Nanobody substitutions against an alphaproteobacterial helix-turn-helix protein

The binder, a 113-residue nanobody, covers two helical stretches and a short Asp-Trp-Ser loop on a helix-turn-helix protein from Alphaproteobacteria. All structures and outcomes here are a model's predictions, not laboratory measurements.

Target sequence: MTPEQCRAGRALVDWSRERLADASKVSHRTIVDFERGARAPRAGTLEALRHALEDLGVVFLASGEVKDGGPGVRLKKEG

Starting binder: QVQLVESGGGLVQPGRSLRLSCAASGYILELNSNAWYRQAPGKQRELVASISRLGLTWYADSVKGRFTISRDNGKNTVYLQMNSLKPEDTAVYYCNVDVHNYWGQGTQVTVSS

A model of the two together, with the target as the first chain:
Amino acid sequence: MTPEQCRAGRALVDWSRERLADASKVSHRTIVDFERGARAPRAGTLEALRHALEDLGVVFLASGEVKDGGPGVRLKKEG
Amino acid sequence: QVQLVESGGGLVQPGRSLRLSCAASGYILELNSNAWYRQAPGKQRELVASISRLGLTWYADSVKGRFTISRDNGKNTVYLQMNSLKPEDTAVYYCNVDVHNYWGQGTQVTVSS
Repeated sequence: MTPEQCRAGRALVDWSRERLADASKVSHRTIVDFERGARAPRAGTLEALRHALEDLGVVFLASGEVKDGGPGVRLKKEG
Repeated sequence: QVQLVESGGGLVQPGRSLRLSCAASGYILELNSNAWYRQAPGKQRELVASISRLGLTWYADSVKGRFTISRDNGKNTVYLQMNSLKPEDTAVYYCNVDVHNYWGQGTQVTVSS
């Protein structure tokens, strides 16, 4: 999960960083620093953030990955 | 100008049900994510349940399968149906609107035999 995917996932479900912090039990400061690209969090922290958003129904996609899902946005593949 | 008023709390025995209501004035609840938080004495406030604008729901592990959040947009009201209540559910319950950080004053739920 990238900082951009985290911001997009939060937007899809109308969650502030504060709400994500409360749901994931990751500190608000850690989320701010991650989403700004200031520092990569530890793998366990990243998984907690991803899990909270996936629990709400966010589907994360790798480049080119096809999964069934609801409304969303993705980058075009660079050729 | 914005008010959130919680109601429906009370004293109940374990295993019983309560339905909390949060009526909003001065704000249209369906414009943002809504949530229920709770705070027990001497503990930090915790997120219990959330509902998005599109109706996606999230629940804390401690309440999954027992609590249901819902919203009636026609009444501008969000609900928390609490079934199979346990003593550990004893807390003041607050409704919240995300982003704008609007909070109600809370309603007490006490579960005791």

Numbering runs sequentially along each chain rather than following an antibody scheme. Every substitution is in the binder, and each mutant is compared with the template, the best design so far.

The first mutant combines S52D and R53Y in CDR2. Ser52 grazes target Val13 and Asp14, while Arg53 makes a salt bridge and a backbone hydrogen bond to that aspartate. Our model estimates that the pair greatly diminishes binding. No reliable pose emerges, though a new carboxylate near target Asp14 may be repelled.

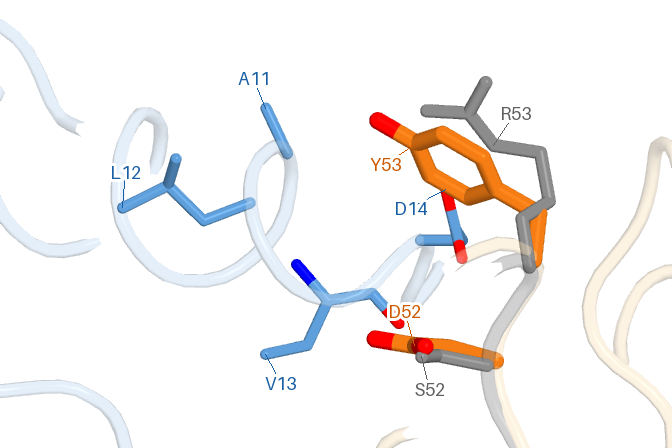
S52D and R53Y overlaid on the template pose near target Val13 and Asp14, with old side chains gray, new ones orange and target residues blue. In every panel, a dashed line is a polar contact in that particular model; the text counts only contacts that most of the models share.

S52F and R53I put hydrophobic side chains at the same two positions beside target Asp14. They are predicted to leave the nanobody binding far less tightly. Its placement is uncertain, but phenylalanine may be too large for the serine's space.

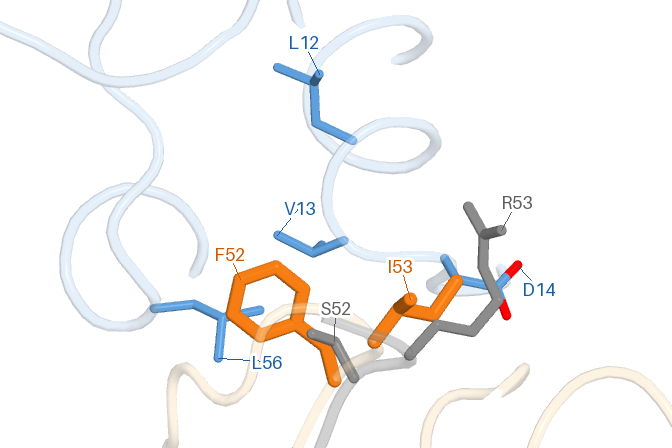
S52F and R53I near target Val13, Asp14 and Leu56.

S52W and L56F enlarge that serine and binder Leu56, which rests against the target's own Leu56. The computed result is much weaker binding. The model cannot settle on a pose, so crowding by the two rings is only a guess.

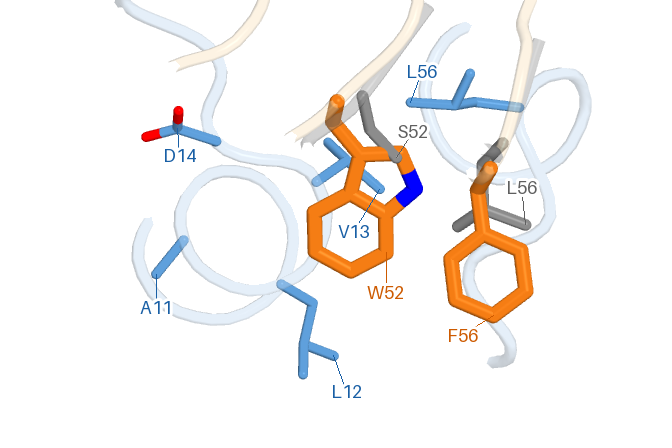
S52W and L56F near target Val13, Asp14 and Leu56.

S50P and D98L replace two polar residues: Ser50 hydrogen-bonds to target Trp15 and Arg19, and Asp98 in CDR3 to the backbone and side chain of target Ser16. As a result, predicted affinity is lost. The new contacts are unclear, but neither replacement side chain can form those bonds.

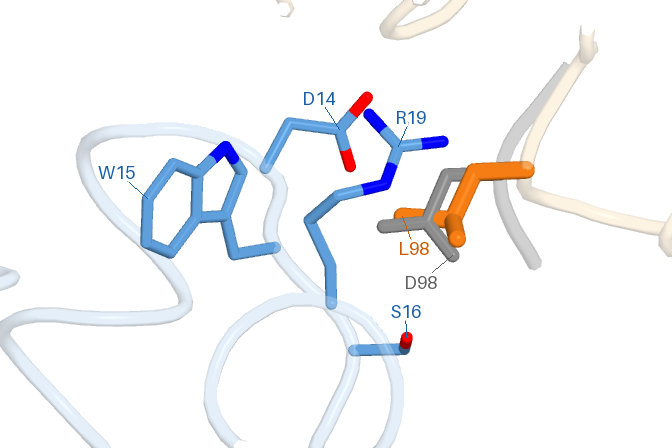
D98L near target Ser16 and Arg19.

T57A and N96Y alter Thr57, which skims target Leu56, and Asn96, which hydrogen-bonds to target Arg19. Our model estimates that they diminish binding. It offers no dependable structure, although tyrosine may fit poorly where the short amide meets the arginine.

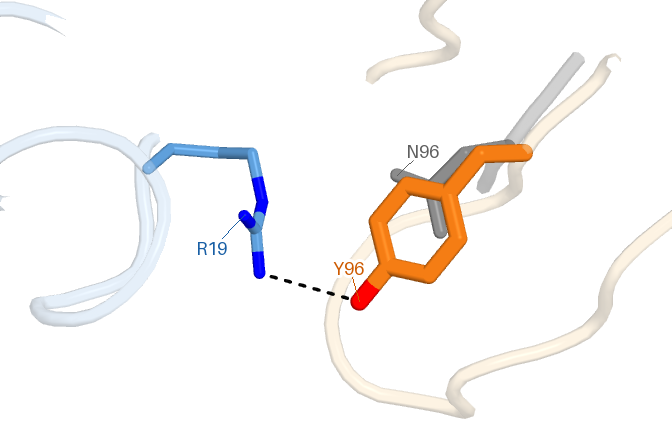
N96Y beside target Arg19.

E30S changes a CDR1 residue with no lasting target contact, and R53P removes the arginine paired with target Asp14. This mutant is predicted to bind more tightly, and it becomes the template. Pro53 lies against target Asp14, binder Asn32 gains a hydrogen bond to that residue, and binder Trp58 reaches target Asp55. The salt bridge is evidently dispensable here. Proline may steady CDR2, but its effect cannot be separated from that of E30S.

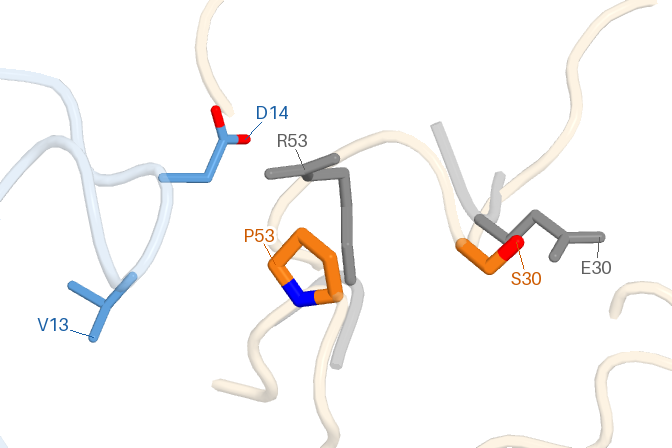
R53P and E30S, shown with target Val13 and Asp14.

S33L and A35L enlarge two CDR1 residues. Ser33 hydrogen-bonds to target Arg19 and, through its backbone, to target Asp14, while Ala35 just reaches the same arginine. Much weaker binding is computed for the pair. No clear pose is found, perhaps because two leucines leave the arginine too little room.

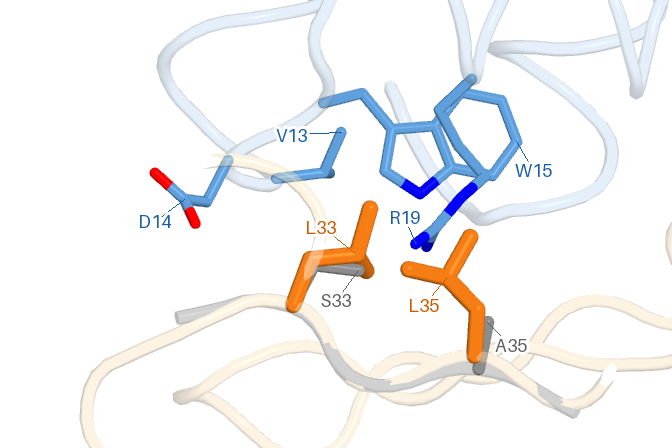
S33L and A35L overlaid on the template pose near target Asp14, Trp15 and Arg19.

S33K and N96D put charges on two hydrogen-bond partners of target Arg19. As a result, much predicted affinity is lost. The binder's position is unresolved, but a long, positive lysine could crowd and repel the arginine, outweighing any attraction from aspartate.

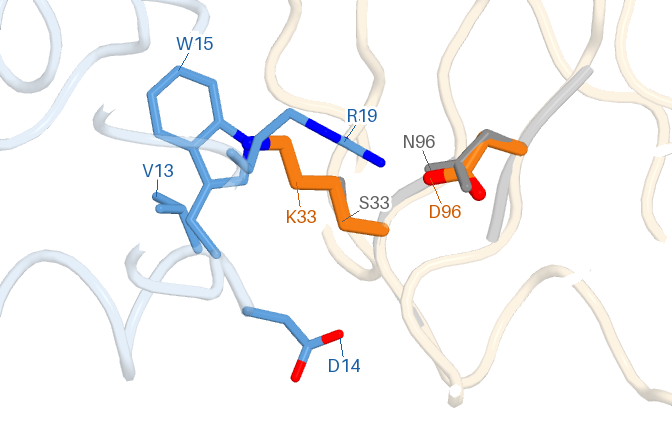
S33K and N96D overlaid on the template pose near target Asp14 and Arg19.

S33N and L56I are milder changes to the serine at target Asp14 and Arg19 and the leucine at target Leu56. Our model estimates that they sharply diminish binding, again without a trustworthy pose. All three larger replacements for Ser33 fare badly, suggesting a tight space, though none is tested alone.

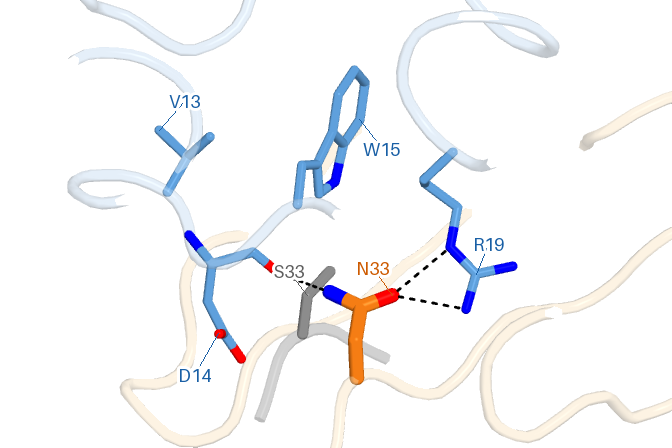
S33N near target Asp14, Trp15 and Arg19.

L31F alters a residue that brushes target Asp14, and D98L replaces the aspartate bonded to target Ser16. The pair is expected to leave the nanobody binding far less tightly. Leu98 still touches target Arg19 but loses both hydrogen bonds, a likely cost. Phe31 stays peripheral, and binder Asn32 lets go of target Asp14.

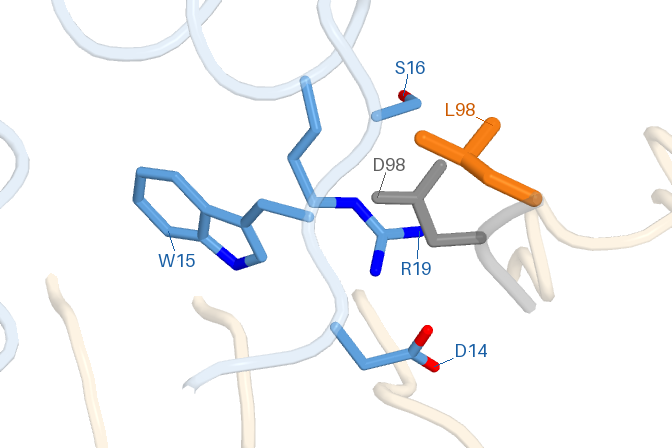
D98L beside target Trp15, Ser16 and Arg19.

I28T changes a residue without a stable contact, and V99K a CDR3 valine at the edge of target Asp14. Tighter binding is computed, and both substitutions join the template. Lys99 forms a salt bridge with target Asp14 and lies against target Ser16, while Thr28 stays uninvolved. The charge pairing is the likelier cause, although it is not isolated.

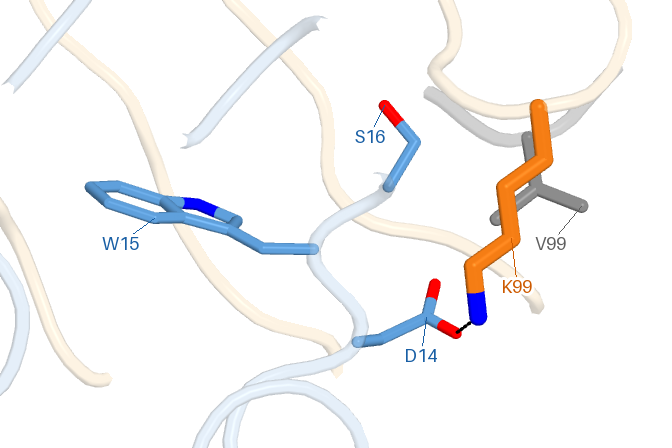
V99K beside target Asp14, Trp15 and Ser16.

N32G removes a side chain that hydrogen-bonds to target Asp14, and P53R restores arginine in place of the proline resting there. As a result, modelled affinity is lost. Both new residues make only glancing contact, and the old salt bridge does not return. Binder Ser33 also loses its backbone bond to target Asp14, and binder Ser52 its packing with target Val13, suggesting that the loops shift.

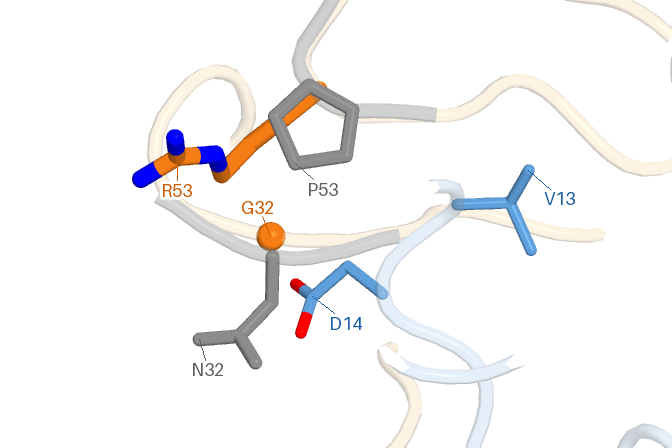
P53R and N32G near target Val13 and Asp14.

N32G is next paired with S50A, which deletes the hydroxyl bonded to target Trp15 and Arg19. Our model estimates that this boosts binding, and the mutant becomes the template. Gly32 and Ala50 hardly touch the target, while binder Lys99 gains contact with target Trp15. These contacts do not readily explain the gain. Since N32G occurs in both mutants, the comparison points to P53R as the previous one's likely liability.

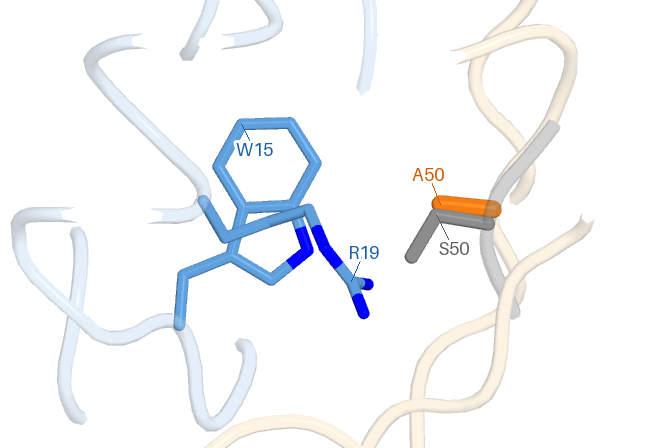
S50A beside target Trp15 and Arg19.

N34D and N96W change two asparagines near target Arg19, the first grazing it and the second hydrogen-bonded to it. This mutant is predicted to bind much less tightly. Neither new residue engages the arginine, and binder Lys99 loses contact with target Trp15 and Ser16. The bulky indole may both cost a hydrogen bond and displace CDR3.

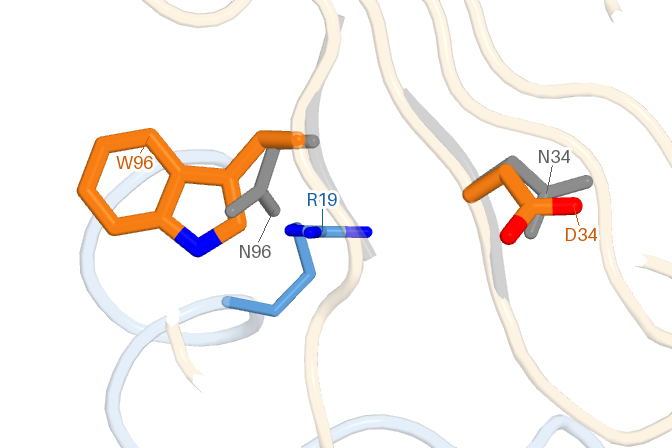
N96W and N34D around target Arg19.

L31F and L56I replace the leucines that brush target Asp14 and lean on target Leu56, respectively. The computed outcome is far weaker binding. Both positions keep similar contacts, binder Trp58 loses touch with target Asp55, and binder Ser33 gains packing against target Asp14. Such modest changes leave the size of the drop unexplained.

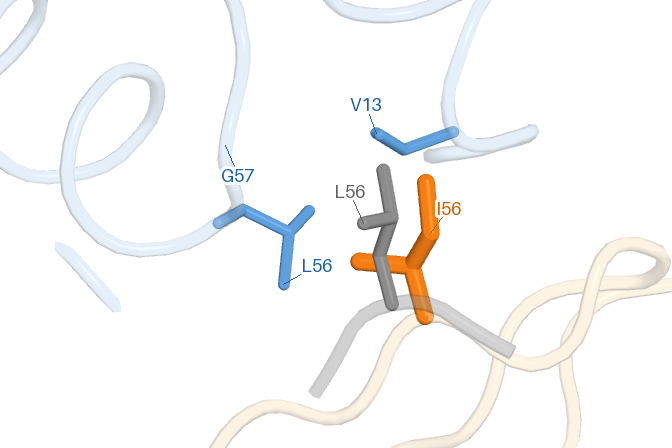
L56I near target Val13, Leu56 and Gly57.

S33G strips the side chain bonded to target Trp15 and Arg19, and D98G the one bonded to target Ser16. As a result, affinity is expected to fall. Gly33 keeps its backbone bond to target Asp14, but Gly98 has no steady contact, and binder Tyr37 loses its hydrogen bond to target Arg19. New packing elsewhere apparently cannot replace this polar network.

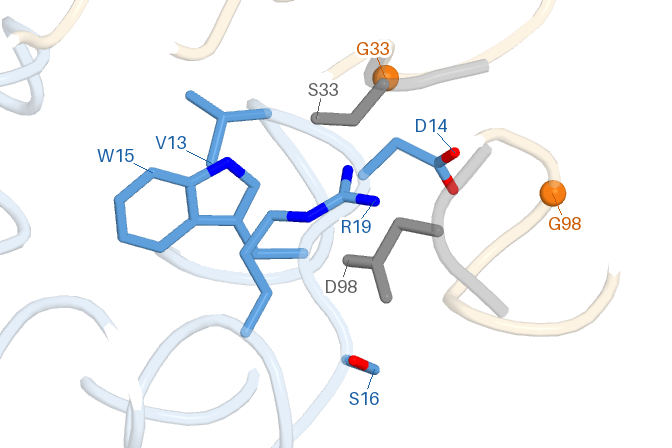
S33G and D98G near target Asp14, Trp15, Ser16 and Arg19.

The best design overall carries I28T, E30S, N32G, S50A, R53P and V99K. It is predicted to bind far better than the starting nanobody, with a confidently modelled interface.

Final binder: QVQLVESGGGLVQPGRSLRLSCAASGYTLSLGSNAWYRQAPGKQRELVAAISPLGLTWYADSVKGRFTISRDNGKNTVYLQMNSLKPEDTAVYYCNVDKHNYWGQGTQVTVSS

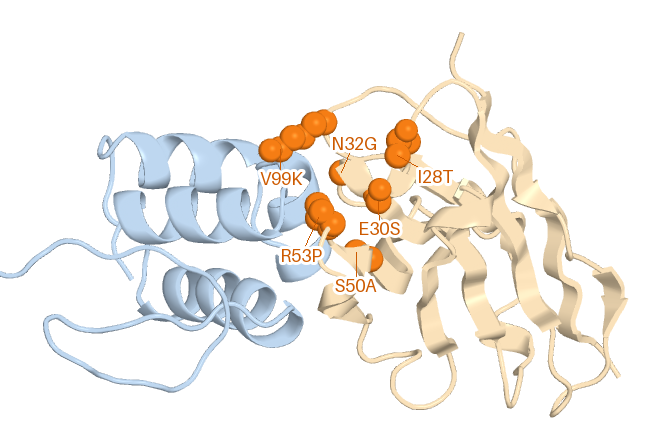
The final complex, with the target pale blue, the binder pale orange and side chains that differ from the start as orange spheres.

Against this target, the predictions favor compact polar side chains at the center of the site. Binder Ser33 and Asn96 hydrogen-bond to target Arg19, and binder Asp98 holds target Ser16. At target Asp14, the favored arrangement combines the binder's Ser33 backbone, packing from Pro53 and a positive charge from Lys99. Binder positions 32 and 50 can be small and need no side-chain hydrogen bonds.

Larger binder residues cover the helices: Tyr37 and Leu47 meet target Arg19 and Asp22, Leu56 meets its target namesake, Trp58 spans target Trp15, Ala23, Asp55 and Leu56, and Lys64 pairs with target Asp55. Of these, only Leu56 is varied, so the case for the others rests on modelled contacts.

The predictions disfavor replacing binder Ser33, Leu56 or Asp98, and placing aromatic or acidic residues at 52 or 96 or phenylalanine at 31. Because every mutant carries two substitutions, each of these single-position preferences remains an inference.